# Side-chain replacements in a minibinder for SsuB 2

The target is the aliphatic sulfonates import ATP-binding protein SsuB 2.

Target sequence: MAPHPGKLKPATKAVHVRDLARRFATKTILDGVDLDIEEGEFVALLGRSGSGKSTFLRALAGLDHGVEGTGTLETPESLSVVFQDARLLPWRTVIQNVTLGLTGASGQEAGRKALAEVGLAGRETAWPNQLSGGEQQRVALARSLVREPALLLADEPFGALDALTRLKMHDLLRELCARHRPAVLLVTHDVDEAISLADRILVLDEGRLIEDLKIDLPTPRDHGDPRFAQFRIQLLSRLGVELPGRKAA

Starting binder sequence: MSDKEWEELFEKLDELIIEAYNNGFDNADELYALLKKFLKKYPDIPPKRRKILKEMMNFVKKYI

This is the structural model for those sequences.
Amino acid sequence: MAPHPGKLKPATKAVHVRDLARRFATKTILDGVDLDIEEGEFVALLGRSGSGKSTFLRALAGLDHGVEGTGTLETPESLSVVFQDARLLPWRTVIQNVTLGLTGASGQEAGRKALAEVGLAGRETAWPNQLSGGEQQRVALARSLVREPALLLADEPFGALDALTRLKMHDLLRELCARHRPAVLLVTHDVDEAISLADRILVLDEGRLIEDLKIDLPTPRDHGDPRFAQFRIQLLSRLGVELPGRKAA
Amino acid sequence: MSDKEWEELFEKLDELIIEAYNNGFDNADELYALLKKFLKKYPDIPPKRRKILKEMMNFVKKYI
Repeated sequence: MAPHPGKLKPATKAVHVRDLARRFATKTILDGVDLDIEEGEFVALLGRSGSGKSTFLRALAGLDHGVEGTGTLETPESLSVVFQDARLLPWRTVIQNVTLGLTGASGQEAGRKALAEVGLAGRETAWPNQLSGGEQQRVALARSLVREPALLLADEPFGALDALTRLKMHDLLRELCARHRPAVLLVTHDVDEAISLADRILVLDEGRLIEDLKIDLPTPRDHGDPRFAQFRIQLLSRLGVELPGRKAA
Repeated sequence: MSDKEWEELFEKLDELIIEAYNNGFDNADELYALLKKFLKKYPDIPPKRRKILKEMMNFVKKYI
């Protein structure tokens, strides 16, 4: 049984990982990962299918029972996970979904505030089946942040959304992170999403981190900035993709 | 069972669903089996609560 995350003490990093290894049967999935994430830092994790991205996120979330492994892994006691499927409970209203596990009048007020923050003020008594996919994901974000987590883990959170809706969700997530200041680990396959949102971008390949790139572009990030394109080319190359017309003559 | 006792039992089911959500529904088949056992244990469950329980079961089944 792989060790679950230990609790971080005050004045430490939001994520502390050393020599993290995970194996399923005889196959090594993570092979010696070292990573620190600072409080309030937004980190994106890219990687090809089978690279170990999901295994890493699950290890941080404490969701890897039955997986063999070693290494040091420390995360905050308060963390939240957002998945690509919003996972709203259909027998509960929007506000009831946001306030899962909260009690009393203060819990209700926190839930209303969180819904307002995601642009859903007035939708408290709606049911999940009355919401678009983007609206459902806004509810999931409100639910994940209502308890003020020190760490937010997001697993392809916008992968099921159309391109225009995804751009709106990027703006929302940026605003929410500025307000709540969680540390974030965003697992995604979308290189532009990572460049648009993250302070650092990591690339995982065959269970090992092969890139740890600081992104110092001004906000809001302009896809037309030559530096944006340079980051994109570098990251796609690490993911095994060459863009047409970028090779040296 | 009293209405209060039913409320307490369904609050525990809500807590189990919340816990399963936090665990990524990795144990959805076990949770489904538990809900099914609950339905058999209480054949006289009030109709409104039976409907909610079936909704819980249908929801969890999606993650199996």

All structures and binding outcomes here come from computational prediction, and none has been measured.

## N27S

Q: The starting design is our first reference. What happens when N27, in a binder loop, becomes serine?

A: N27S is predicted to leave binding about the same. Neither asparagine nor serine makes lasting contact with the target, so one small polar side chain seems as suitable as the other. Binder D14 stops resting against target R92, at no evident cost. The reference keeps N27.

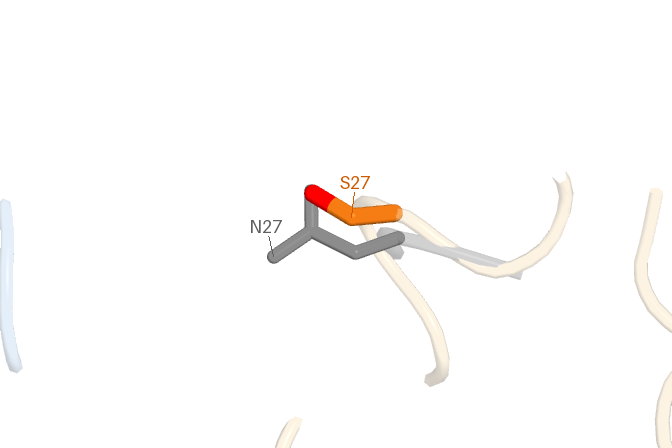
N27S, with the old binder overlaid on the new pose, has the old side chain in gray and the new in orange, while target residues, blue in these close-ups, are too distant to appear. The close-ups each come from a single predicted structure, whose polar contacts are dashed; the text counts only contacts that most of the models share.

## M56L

Q: What does leucine do in place of M56, in the binder's third helix?

A: M56L is predicted to impair binding severely. Methionine lies against target W91, whereas the variant cannot be placed on the target with any confidence, so its contacts are unknown. Both residues are hydrophobic, but methionine is unbranched and flexible, which may let it fit beside the tryptophan ring where leucine cannot. M56 stays.

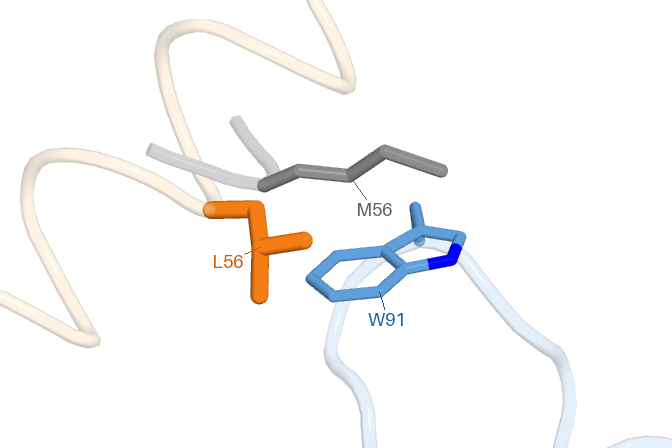
M56L is shown beside target W91, with the variant overlaid on the earlier design's pose.

## Y21M

Q: In the binder's first helix, how does methionine compare with Y21?

A: With Y21M, the modelled interaction gets stronger. Tyrosine sits against target R87 and R143 and forms a hydrogen bond with R143. Methionine gives these up and settles against target L89, while binder D14 ceases to lean on target R92.

A flexible nonpolar chain beside a leucine plausibly suits this spot better than a rigid ring beside arginines, even at the price of a hydrogen bond. The Y21M variant becomes the reference.

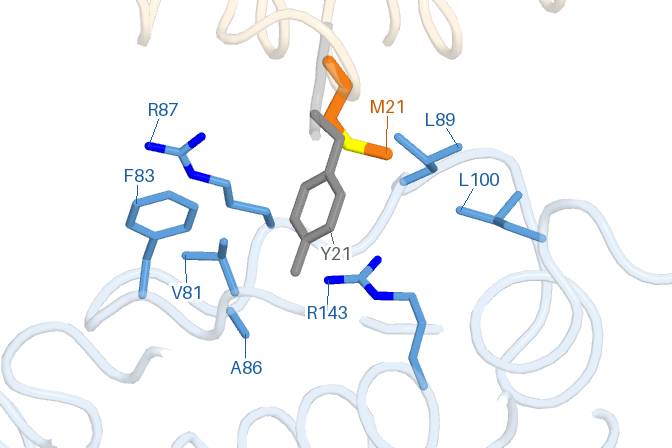
Y21M is shown among target V81, F83, A86, R87, L89, L100 and R143.

## F59L

Q: Suppose F59, in the binder's third helix, becomes leucine. What follows?

A: F59L is computed to be highly unfavorable. Phenylalanine spans target R87, L89, P90 and W91, but leucine reaches only W91. Binder M21 also loses target L89, and binder Y63 loses its hydrogen bond to target D85.

New contacts appear, between binder D14 and target L89 and between binder N22 and target R58 and F83, but they do not compensate. The phenyl ring probably holds the binder in register along this target loop. F59 is retained.

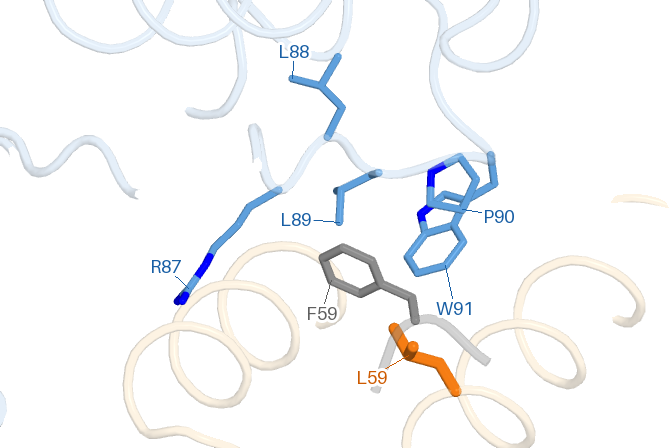
F59L is shown with target R87, L88, L89, P90 and W91.

## E55L

Q: And if leucine takes the place of E55, a turn earlier in the same helix?

A: E55L is predicted to improve binding. In the reference, glutamate only grazes target P90 and W91, whereas leucine fits snugly against both. Proline and tryptophan rings offer a largely nonpolar surface, which likely suits a hydrocarbon side chain better than a carboxylate that prefers water. The reference now carries Y21M+E55L.

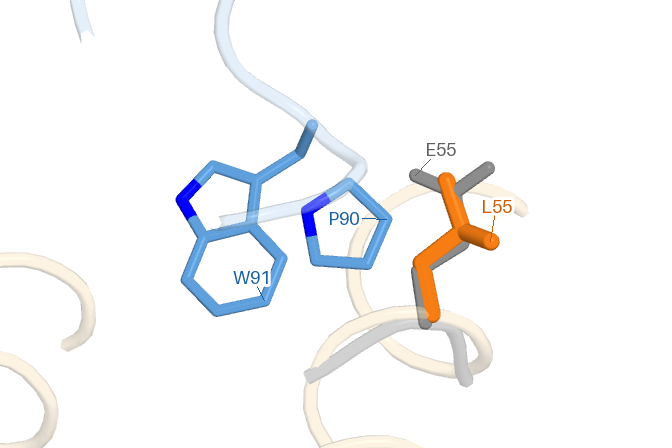
E55L is shown next to target P90 and W91.

## K4E

Q: What comes of reversing the charge at K4, early in the binder's first helix?

A: The modelled interaction is essentially unchanged by K4E. Neither lysine nor glutamate engages the target consistently, which probably explains why the sign of the charge matters so little here. The replacement is not carried forward.

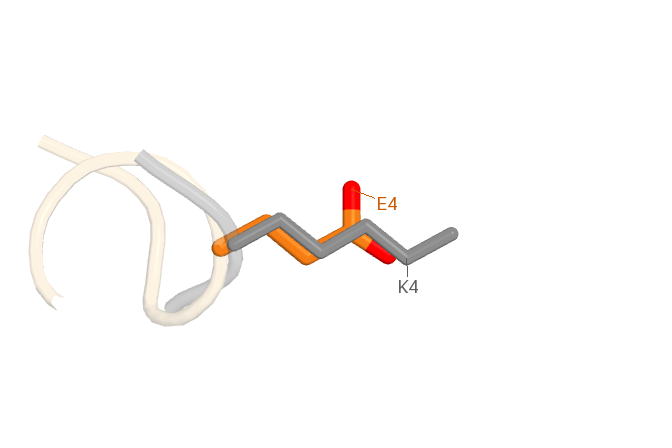
K4E is shown with no target residue near enough to draw.

## I52T

Q: How does the design respond when I52, in the binder's third helix, becomes threonine?

A: I52T is computed to be roughly neutral. Threonine touches target W91, as isoleucine does. Elsewhere, binder M21 gains contact with target R87, and the salt bridge from binder K62 to target D85 disappears. Both side chains branch at the beta carbon, and threonine's methyl group may supply enough of the surface needed here. I52 remains in the reference.

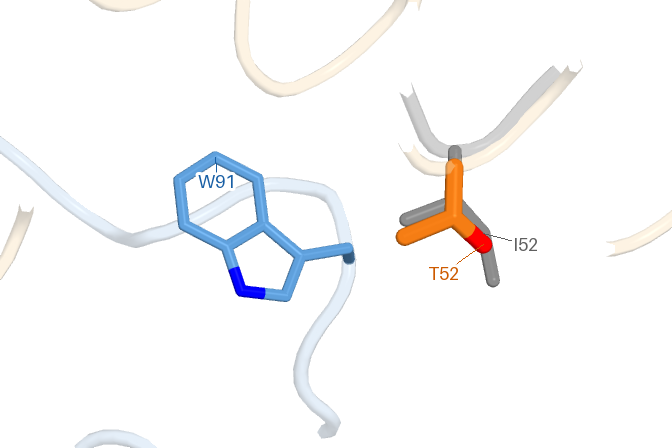
I52T is shown beside target W91.

## L55Y

Q: Back at binder position 55, what does tyrosine do in place of leucine?

A: The modelled interaction gets weaker with L55Y. Leucine meets both target P90 and W91, while tyrosine keeps only W91. The salt bridge between binder K62 and target D85 is also lost, though I52T loses it without penalty. A likelier cause is that the long, flat ring fits this site less well than leucine. We keep L55.

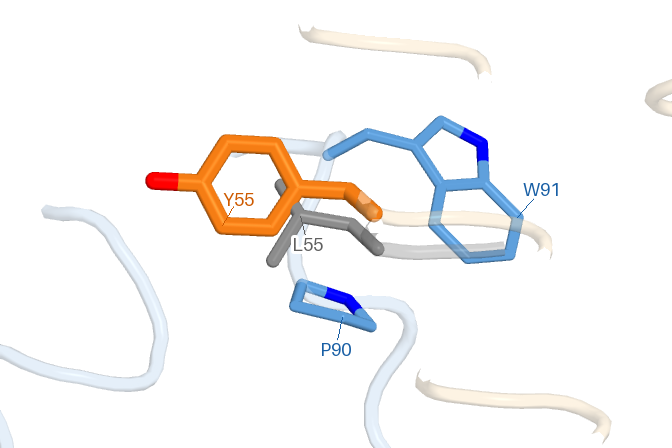
L55Y is shown with target P90 and W91.

## Y63F

Q: What is the effect of removing the hydroxyl from Y63, near the binder's C-terminus?

A: Y63F makes no appreciable difference to predicted binding. The hydrogen bond to target D85 goes with the hydroxyl, but the ring still rests on target R87. That bond seems to add little, perhaps because water can satisfy the same groups. The reference continues with Y63.

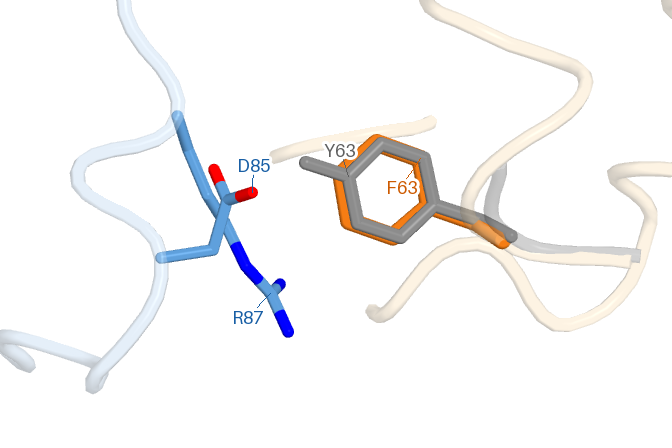
Y63F is shown near target D85 and R87.

## L55F

Q: How does phenylalanine fare at binder position 55?

A: L55F is predicted to impair binding sharply. Like leucine, phenylalanine contacts target P90 and W91, so the local contacts alone do not explain the result.

The wider interface does rearrange. Binder M21 moves from target L89 to R87, binder F59 loses target R87, and binder K62 loses its salt bridge to target D85. Binder D14 picks up target L89, and binder E7 forms a salt bridge with target R92. Taken with L55Y, this suggests that an aromatic ring here disturbs the fit, with or without a hydroxyl. Leucine stays.

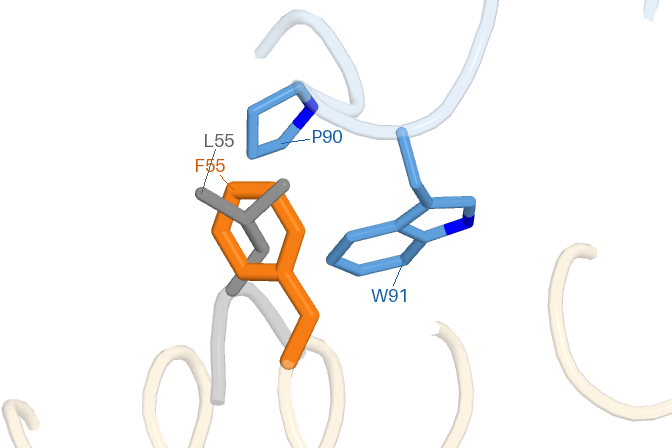
L55F is shown alongside target P90 and W91.

## N23Q

Q: What if N23, at the end of the binder's first helix, is lengthened to glutamine?

A: Predicted binding holds about level with N23Q. Asparagine only brushes target L63 and H65, while the longer glutamine forms a hydrogen bond with H65. The new bond may merely repay the cost of shedding water and fixing a flexible side chain in place. N23 is kept.

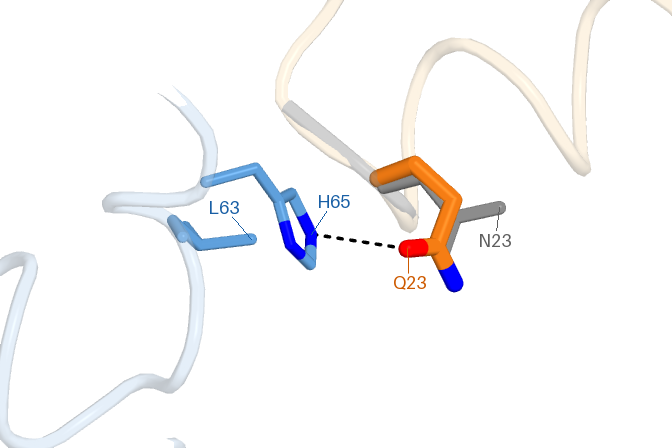
N23Q is shown near target L63 and H65.

## I18V

Q: What happens when I18, in the binder's first helix, is shortened to valine?

A: I18V is computed to be neither favorable nor unfavorable. Isoleucine touches target L89 and L100, and valine retains only L100. The lost contact may be dispensable because binder M21 and F59 also cover target L89. The reference retains I18.

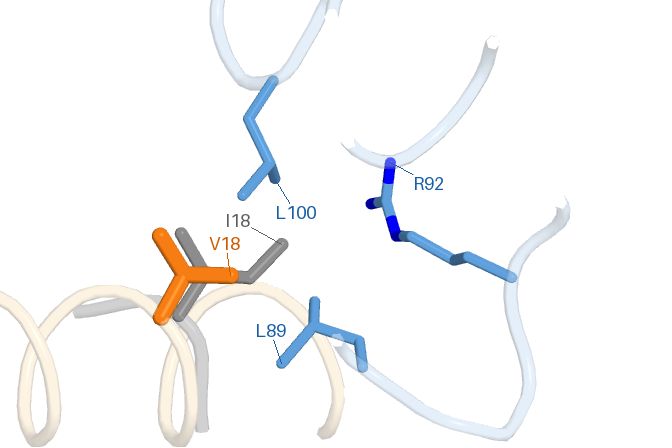
I18V is shown with target L89, R92 and L100.

## M1P

Q: What does proline do at the binder's first position?

A: M1P leaves the modelled interaction much as it is. This residue lies ahead of the first helix and has no persistent target contact as either methionine or proline. Proline's backbone restrictions presumably matter little at a free chain end. The replacement is not adopted.

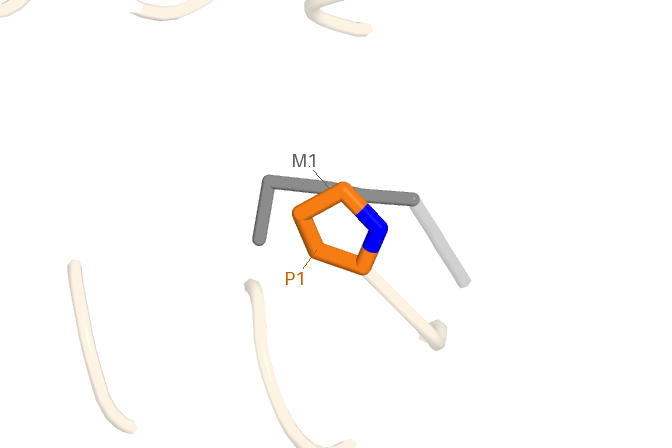
M1P is shown with no target residue within drawing range.

## F59W

Q: Returning to binder position 59, how does tryptophan compare with phenylalanine?

A: F59W is computed to be unfavorable. Tryptophan keeps phenylalanine's contacts with target R87, L89, P90 and W91, and it also touches target L88 and forms a hydrogen bond to its backbone. However, binder M21 loses target L89 and binder L55 loses target P90.

These are the very contacts that Y21M and E55L establish, so the larger ring may gain its own at its neighbors' expense. With leucine apparently too small and tryptophan too large, F59 stays.

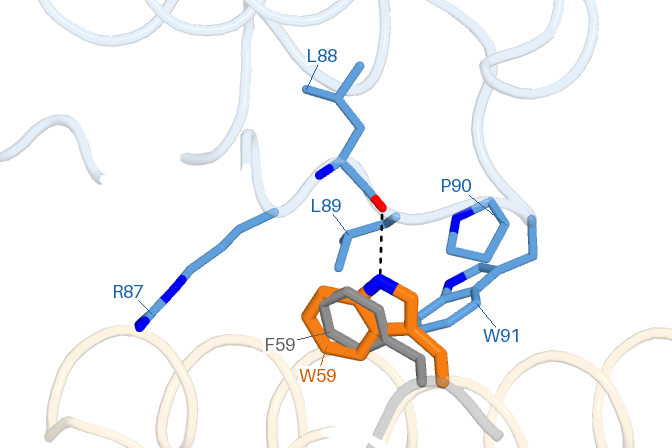
F59W is shown against target R87, L88, L89, P90 and W91.

## G24I

Q: What follows when G24, in the loop after the binder's first helix, becomes isoleucine?

A: With G24I, the modelled interaction gets much weaker. Glycine scarcely reaches target L63, whereas isoleucine presses against target R58 and F83. Binder M21 gains target R87, but binder I18 loses target L89, binder L55 loses target P90, and binder K62 loses its salt bridge to target D85.

The added bulk may lever the binder out of position, or the loop may need a backbone shape that glycine adopts more easily. G24 is retained.

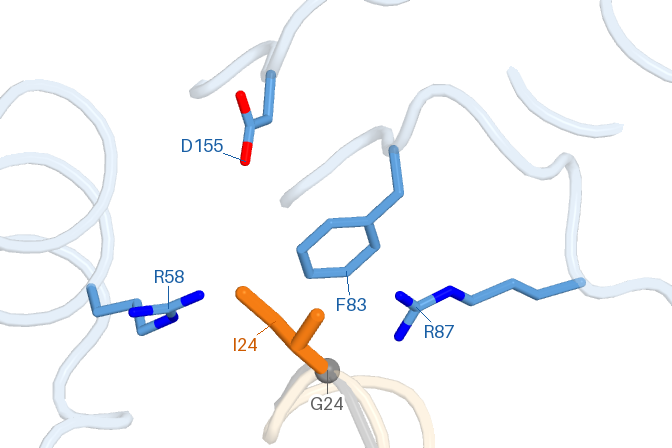
G24I is shown with target R58, F83, R87 and D155, with the old binder overlaid on the new pose.

## The resulting design

The best design overall is Y21M+E55L. It is predicted to bind far better than the starting design, and its interface is modelled with confidence.

Final binder sequence: MSDKEWEELFEKLDELIIEAMNNGFDNADELYALLKKFLKKYPDIPPKRRKILKLMMNFVKKYI

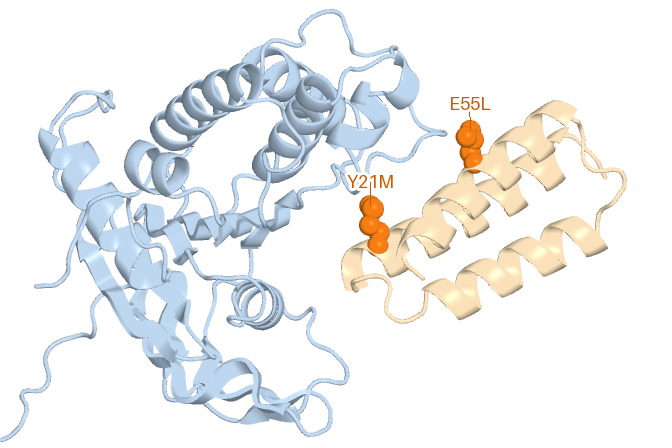
The whole final complex has the target in pale blue, the binder in pale orange, and the side chains changed by Y21M+E55L as orange spheres.

## What this target wants from a binder

The predictions favor close-fitting nonpolar side chains around the target loop from R87 to W91. Binder F59 spans this stretch, while binder I17, I52, L55 and M56 gather around target W91, and binder I18 and M21 cover target L89. Among the residues tried, the preferred ones are phenylalanine at 59, leucine at 55, methionine at 21 and 56, and glycine at 24. Binder positions 18 and 52 tolerate the smaller valine and threonine, respectively.

Polar contacts accompany this core. Binder D14 forms a hydrogen bond with target W91 and a salt bridge with target R92, though it is never replaced and its importance is untested. Binder K62 and Y63 pair with target D85, but either link can be lost with little predicted effect. The replacements at binder positions 1, 4, 23 and 27 are likewise about neutral.

The predictions argue against aromatic rings or glutamate at binder position 55, leucine at 56, leucine or tryptophan at 59, and isoleucine at 24. They favor side chains that fit the target loop while leaving their neighbors' contacts intact, even over alternatives that offer an extra hydrogen bond.